The target is a probable molybdenum cofactor guanylyltransferase from Haloferax: MTRVAGVVLAGGRSRRFGETDKALARLDGVPLVRRTAGRVMQATDELVLNCRRDQATALEDACADLDPTLALDIDPDTGPLGGIWTGLAATDAPLSAVVACDMPFVDPTLLEFLVAEADETGADVVVPRVEDGWFQTTQAVYRTASVSMAAEEVLDSGGGRILDAFESLDVRTVGAEVLDRFDPRTFENVNTQGELDAAEAEVRRRNTEMEWE

The starting binder is a nanobody (VHH): DVQLVESGGGLVQPGGSLRLSCAASGFTFRLYAMGWFRQAPGKEREFIGAIGRFGSILYYAVSEKGRFTISRDNSKNTLYLQMNSLRPEDTAVYYCAASRVFIYRRGRFEFAYWGQGTLVTVSS

A model of the two together, with the target as the first chain:
């Protein structure tokens, strides 16, 4: 079995609730990062949390039962690619499943499928591509060493886009017809109070279904 | 082989200043984050601060903010620690550390490579 790191991206500066960190916003009493990390860990062997230095204690506490390794952003102005690189550089696992912390409905079975595709094909990247043609770069499986190297080259040149790193990599996409087999909410972000309220309703609905069935 | 060699330690009076250097070899210096730690006799190693590989991002332990300045010169493969307003409690062995990324786990920072240290003694 190929070892897989779960890399949860929590370092964004989105302050939707005043000064409250989005990663620590509570969804039905549980921090958003903990819900996401918990589901990621159903499909991975270790947890890496990418975050800012000022978040480290709070995020470690929020995910303590998962025994996380925190990969701290040293250069926060390097954009989304910087966070991905930082997380990948914190693990020796051959594959890494990278997931944004604001995706509390991430489907562990989708992550397992992406890992299997990476193992079978040898691809550097296995990334969902939804019907609008958007790459889901923050819910994807990356070959840790090769993507880390490609990302580093982009960052050294002053770039910040993961898609620029893809140009030197073997990328396999997973299309909508395959994605329909998994949780339809897997890519759902929680960015606003309205989205948080909807996510709480969905969590409560899923808990009631488990109890009933 | 990775080497980090600290220098510039010595005896200094309270209120004085000292500049430590860390010469790096065996890796591509500009690609690494660098940090300073210290260990006083009988105490655990203590994080002082760190600097990102581009030099624009500086993290300091709260207690040392304002007295200590971390800098790097990528053209000389050298990390610096400028220490001002030194106190007897700053007496310690000072260590340079390097890693591609800062790891924080179970309440402490972890780095991949470490120097042997340089002794700073602050005594009247």
């Amino acid at each position: 079995m190929t070892r897989v790191a779960g890399v949860v991206l929590a370092g964004g500066r989105s302050r939707r609730f005043g000064e409250t960190d989005k990663a620590l916003a509570r969804l039905d009493g549980v921090p958003l990062v903990r819900r996401t990390a918990g589901r990621v860990m159903q499909a991975t062997d270790e947890l890496v949390l990418n975050c800012r230095r000022d978040q480290a204690t709070a995020l470690e506490d929020a995910c303590a039962d998962l025994d996380p390794t925190l990969a701290l952003d040293i250069d926060p102005d390097t954009g989304p690619l910087g966070g991905i690189w930082t997380g990948l550089a914190a693990t020796d696992a051959p594959l890494s499943a990278v997931v944004a912390c604001d995706m509390p409905f991430v489907d562990p079975t989708l992550l397992e499928f992406l890992v299997a595709e990476a193992d079978e094909t040898g691809a550097d990247v296995v990334v969902p591509r939804v019907e609008d043609g958007w790459f889901q770069t923050t819910q994807a499986v990356y070959r840790t060493a090769s993507v880390s190297m490609a990302a580093e080259e982009v960052l050294d040149s002053g770039g910040g886009r993961i898609l620029d790193a893809f140009e030197s990599l073997d990328v396999r996409t997973v299309g909508a017809e395959v994605l329909d087999r998994f949780d339809p909410r897997t890519f759902e972000n929680v960015n606003t109070q309205g989205e948080l309220d909807a996510a709480e309703a969905e969590v409560r609905r899923r808990n009631t279904e488990m109890e009933w069935e | 082989d990775v080497q980090l060699v600290e220098s510039g330690g010595g005896l200094v009076q309270p209120g004085g200043s000292l500049r430590l250097s860390c010469a790096a070899s065996g890796f591509t210096f500009r690609l690494y984050a660098m940090g300073w730690f210290r260990q006083a006799p009988g105490k655990e190693r203590e994080f002082i601060g760190a600097i990102g590989r581009f030099g624009s991002i500086l993290y300091y332990a709260v207690s040392e903010k304002g007295r200590f300045t971390i800098s790097r010169d990528n053209s000389k493969n050298t990390l610096y620690l400028q220490m001002n307003s030194l106190r007897p409690e700053d007496t310690a062995v000072y260590y340079c550390a390097a890693s591609r990324v800062f790891i924080y786990r179970r309440g402490r920072f972890e780095f991949a490579y470490w120097g042997q240290g340089t002794l700073v003694t602050v005594s009247s």

The site centers on a target strand, Thr69 to Leu72, flanked by loops carrying Asp67, Ile74 and Asp75. Nearby target helices supply a nonpolar patch around Trp85, Ala89 and Ala90, and the acidic Glu60, Glu152 and Asp156. Nanobody numbering is sequential, and residues belong to the binder unless marked as the target's. The structures are computed, so every effect on binding is a prediction rather than a measurement. Each step modifies the template, meaning the best design so far.

In silico, the Y104F+R105M variant's affinity declines relative to the template. Phe104 keeps the tyrosine's packing and its backbone hydrogen bond with target Leu70. Met105 gives up the arginine's salt bridge to target Asp67 and hydrogen bond to target Thr69, a likely cost, although Ile57 also loses its packing.

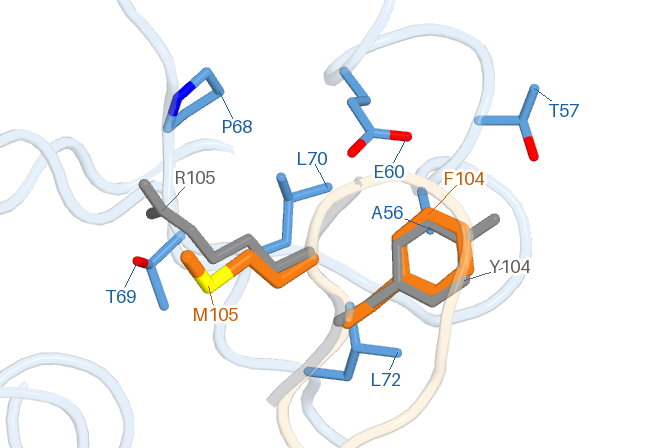
Y104F+R105M near target Glu60, Thr69 and Leu70, with old side chains gray, new ones orange and target residues blue. These views use one predicted model apiece and draw its polar contacts as dashes; the description keeps to bonds found in a majority of the models.

The I57T+R100L variant is predicted to bind about as strongly as the template. Thr57 lets go of target Ile74 to Pro76, while Leu100 trades polar bonds with target Ser148 and Glu152 for packing against target Trp85. The new nonpolar contact may offset the losses.

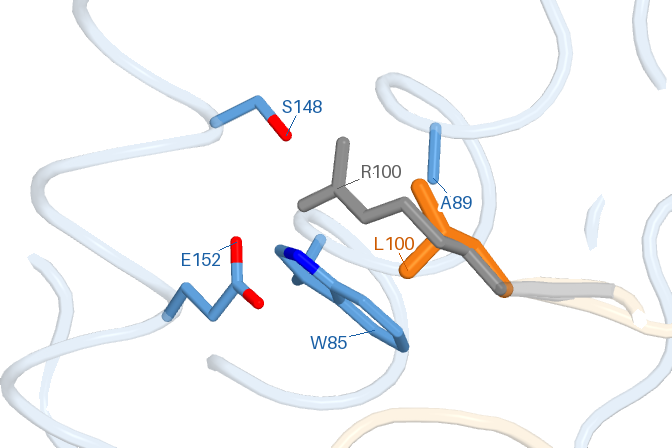
R100L beside target Trp85, Ser148 and Glu152.

Introduced into the binder, L31D+R105I severely compromises computed affinity. The variant cannot be placed reliably on the target, so any explanation is tentative. Asp31 puts a negative charge where leucine touched target Glu152, and Ile105 cannot pair with target Asp67.

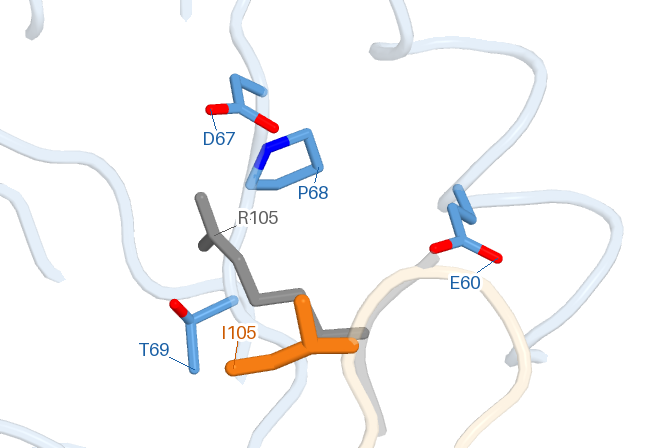
R105I with target Asp67 and Thr69.

With Y104L+R105K, the binder's modeled hold is essentially unchanged. Leu104 packs less widely than tyrosine but keeps the backbone bond to target Leu70. Lys105 reproduces the arginine's bonds to target Asp67 and Thr69, suggesting that either positive side chain serves.

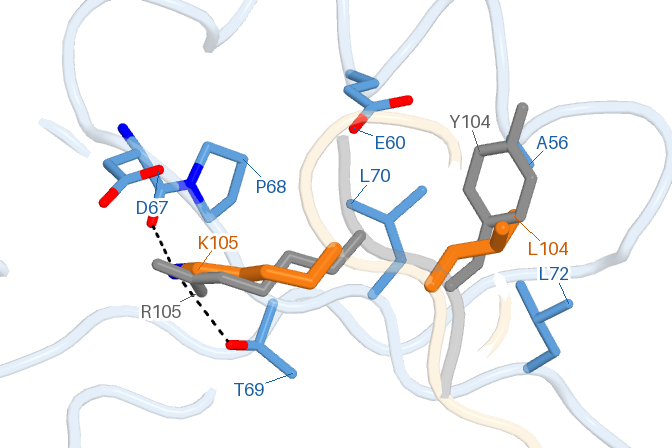
Y104L+R105K along target Asp67, Thr69, Leu70 and Leu72.

Variant L31K+F54S is predicted to enhance affinity and becomes the template. Ser54 hydrogen-bonds to target Asp75, plausibly a better partner for a carboxylate than the phenyl ring it replaces. Lys31 only grazes target Glu152 and Asp156, though its charge may suit them better than leucine does. Either substitution could be responsible.

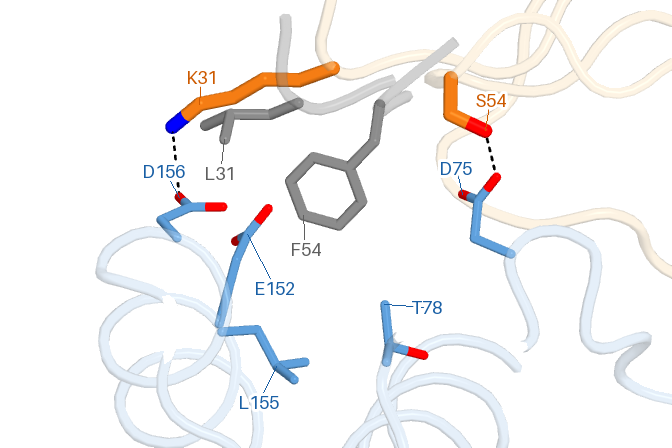
L31K+F54S near target Asp75, Glu152 and Asp156.

In silico, the affinity of V101A+R105F falls below the template's. Ala101 still touches target Ala89 and Ala90 but no longer reaches target Trp85 and Thr86. Phe105 lies against target Asp67 to Thr69 without the arginine's salt bridge or hydrogen bond. Both losses may count.

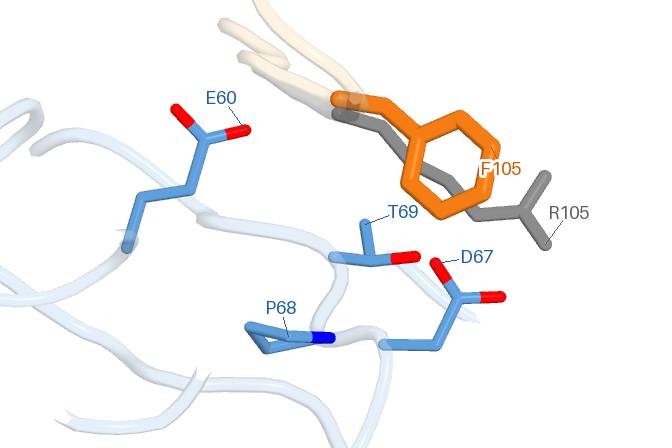
R105F against target Asp67, Pro68 and Thr69.

Built from the same template, V101L+R106Y is the weaker binder in the model. Leucine, though larger than valine, also loses target Trp85 and Thr86, hinting that shape matters at 101. Tyr106 keeps the backbone bond to target Glu60 but reduces the salt bridge with target Asp67 to a hydrogen bond.

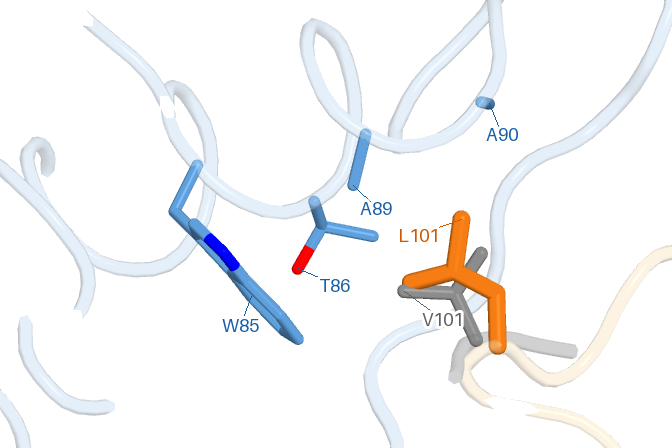
V101L beside target Trp85, Thr86, Ala89 and Ala90.

Introducing V101F+I103V gives a much lower predicted affinity. Phe101 touches target Trp85 and Ala89 but loses target Thr86 and Ala90, and the shorter Val103 gives up packing on target Thr69 and Ala90. Between them, Phe102 loses target Ile74, so the whole segment appears to sit less well.

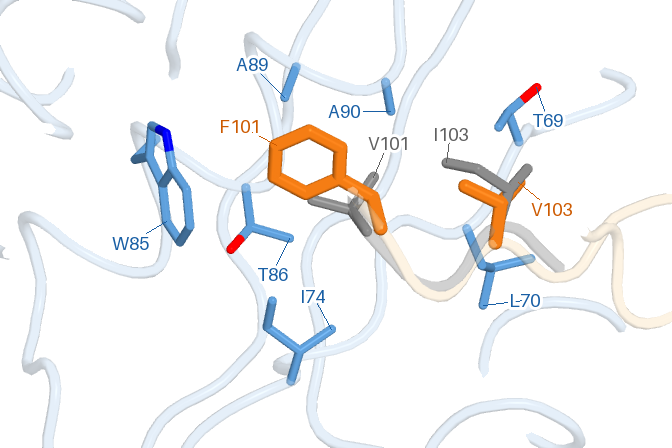
V101F+I103V among target Thr69, Trp85, Ala89 and Ala90.

With S56R+Y104E, the computed hold on the target loosens. Arg56 gains a salt bridge to target Asp77, where serine contributed little. Glu104 retains target Leu70 but sheds the ring's packing on target Ala56, Glu60 and Leu72, and brings like charge close to that glutamate.

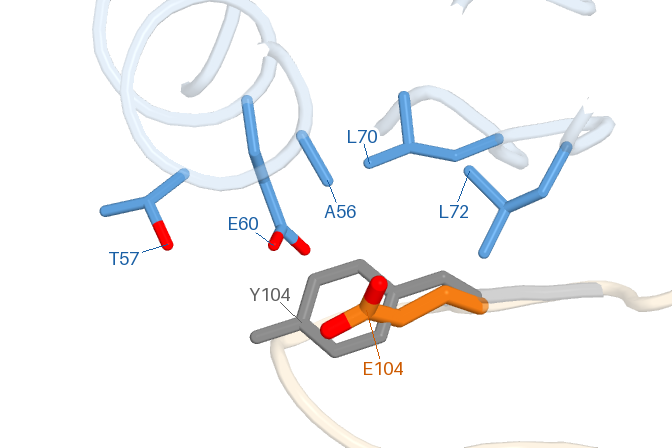
Y104E near target Ala56, Glu60 and Leu70.

Variant F102L+Y104E is predicted to roughly preserve affinity. Leu102 keeps the phenylalanine's backbone bond to target Leu72 and its packing on target Leu72 and Ile74. Glu104 again sits near target Glu60, so repulsion alone may not explain the previous step: Leu102 could compensate here, or Arg56 could have been costly there.

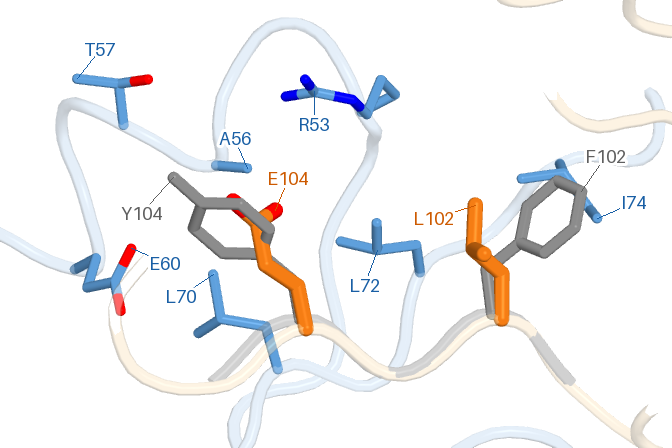
F102L+Y104E with target Glu60, Leu72 and Ile74.

In silico, L58T+F102L improves affinity and is carried forward. Leu102 again makes the same contacts as phenylalanine, and position 58 goes from brushing target Arg53 to having no stable contact. The binder's own Arg53 swaps a salt bridge with target Asp156 for one with target Asp75. These contacts do not clearly explain the gain.

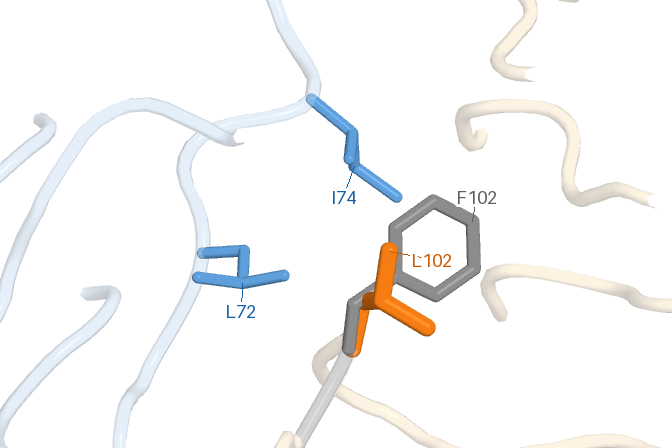
F102L against target Leu72 and Ile74.

Built from this template, G52R+R105G is predicted to be a far weaker binder. No dependable bound arrangement emerges. Arginine may not fit where Gly52 lies close to target Ile74 and Asp75, and Gly105 has no side chain to offer target Asp67 or Thr69.

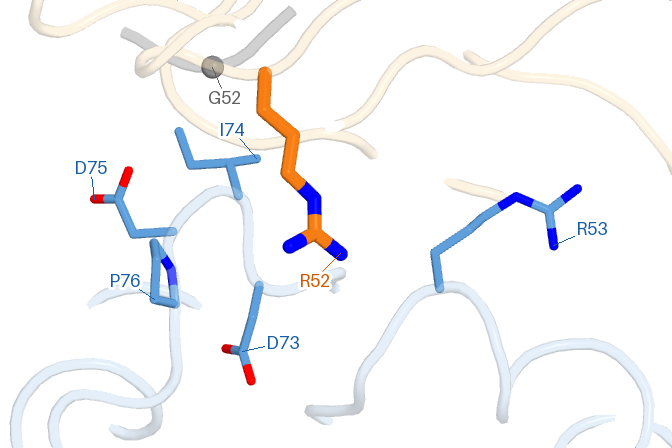
G52R beside target Asp73, Ile74 and Asp75.

Introduced into the binder, I51V+I57M leaves modeled affinity about level and is not kept. Position 51 loses a marginal contact with target Ile74. Met57 adds target Asp75 to the isoleucine's packing on target Ile74 and Pro76, with no evident net benefit.

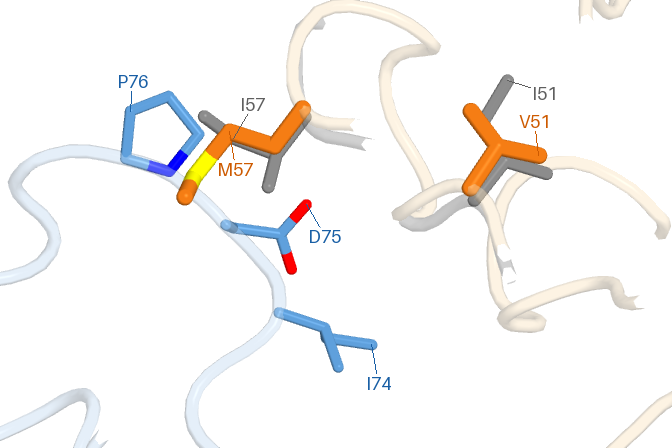
I51V+I57M near target Ile74, Asp75 and Pro76.

With K31R+A33G, the predicted hold loosens. Arg31 engages more than lysine did, resting on target Glu152 and pairing with target Asp156, while position 33 skims target Ile74 before and after. The contacts do not account for the decline, though glycine might make CDR1 too flexible.

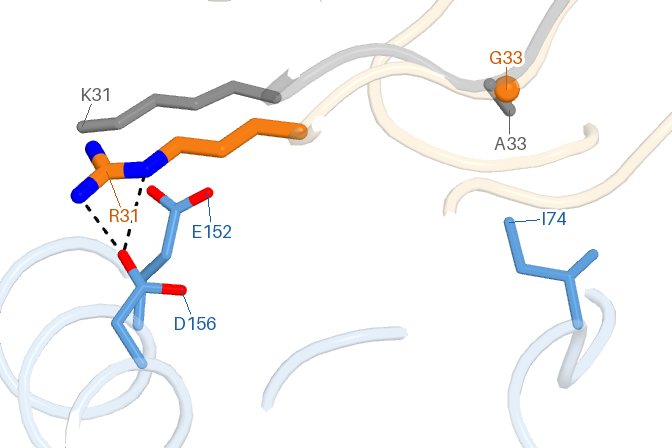
K31R+A33G with target Ile74, Glu152 and Asp156.

Variant R53K+I57T is computed to be roughly affinity-preserving. Lys53 lacks the arginine's salt bridges to target Asp75 and Glu152, and Thr57 keeps target Ile74 but loses target Pro76. Those contacts seem dispensable in this template.

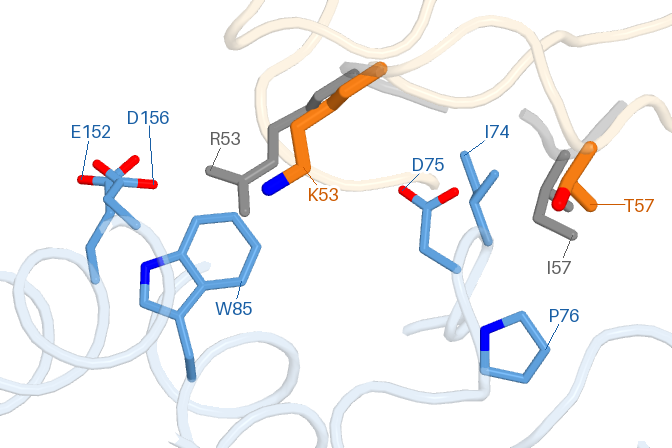
R53K+I57T near target Ile74, Asp75, Trp85 and Glu152.

In silico, the affinity of I57M+Y104R improves, making it the new template. Arg104 replaces ring packing with a salt bridge to target Glu60 and a hydrogen bond to target Thr57, keeping the backbone bond to target Leu70. Met57 extends its packing to target Arg53 and Asp75, and the Thr58 backbone bonds to target Arg53. Since I57M was neutral alongside I51V, Arg104 is the likelier contributor, but neither substitution is tested alone.

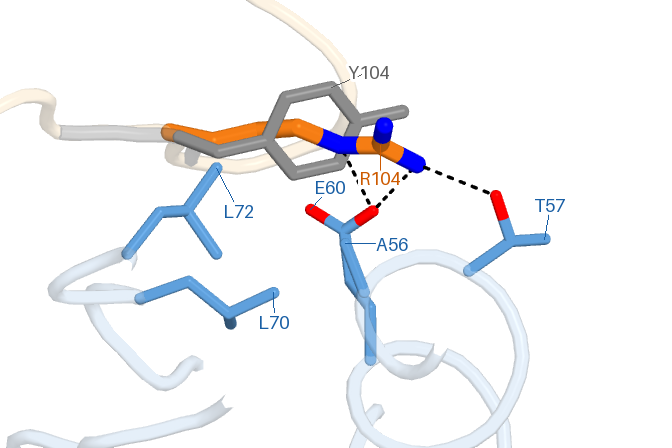
Y104R with target Thr57, Glu60 and Leu70.

Built from that template, G52N+R100Y is a much weaker binder in the model. Asn52 adds a hydrogen bond and packing with target Ile74, but Met57 loses that residue and binder Arg53 loses its backbone bond to target Asp75, suggesting that CDR2 is displaced. Tyr100 gains target Trp85 while exchanging the salt bridge to target Glu152 for a hydrogen bond.

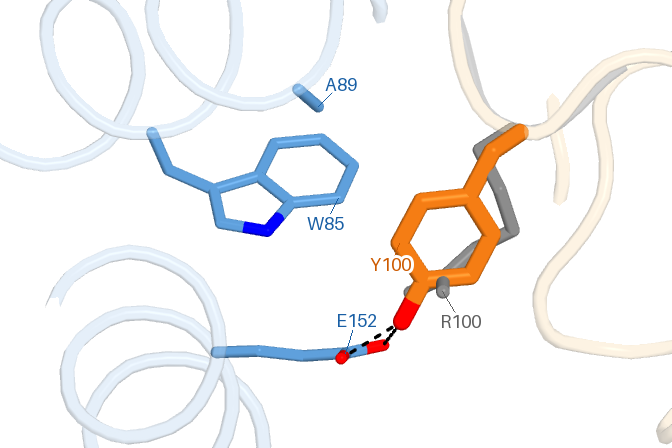
R100Y beside target Trp85, Ala89 and Glu152.

The best design carries L31K+F54S+I57M+L58T+F102L+Y104R and has a confidently modeled interface. It is predicted to bind far better than the start: DVQLVESGGGLVQPGGSLRLSCAASGFTFRKYAMGWFRQAPGKEREFIGAIGRSGSMTYYAVSEKGRFTISRDNSKNTLYLQMNSLRPEDTAVYYCAASRVLIRRRGRFEFAYWGQGTLVTVSS

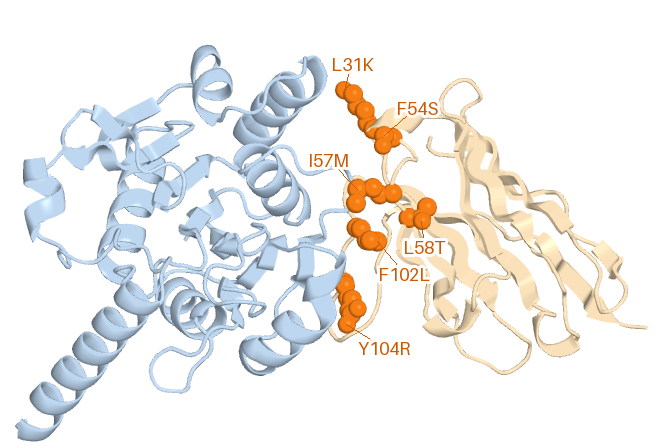
The final complex, with the target pale blue, the binder pale orange and the substituted side chains as orange spheres.

The predictions favor a CDR3 that pairs with the target strand, the backbones of 102 and 104 bonding to target Leu72 and Leu70. Valine at 101 and isoleucine at 103 suit the nonpolar patch, and leucine suffices at 102. Around this core, positive side chains meet the target's acids: Arg100 at Glu152, Arg104 at Glu60, and Arg106 at Asp67, with arginine or lysine at 105 beside target Thr69. In CDR2, the favored combination is glycine at 52, a small polar residue at 54 and methionine at 57, along target Ile74 to Pro76.

Because substitutions come in pairs, the cautions are inferences. The predictions disfavor uncharged residues at 105, replacing Val101 with either smaller or larger side chains, and adding a side chain at 52. An extra salt bridge at the rim, as from 31 or 56, does not guarantee better predicted binding.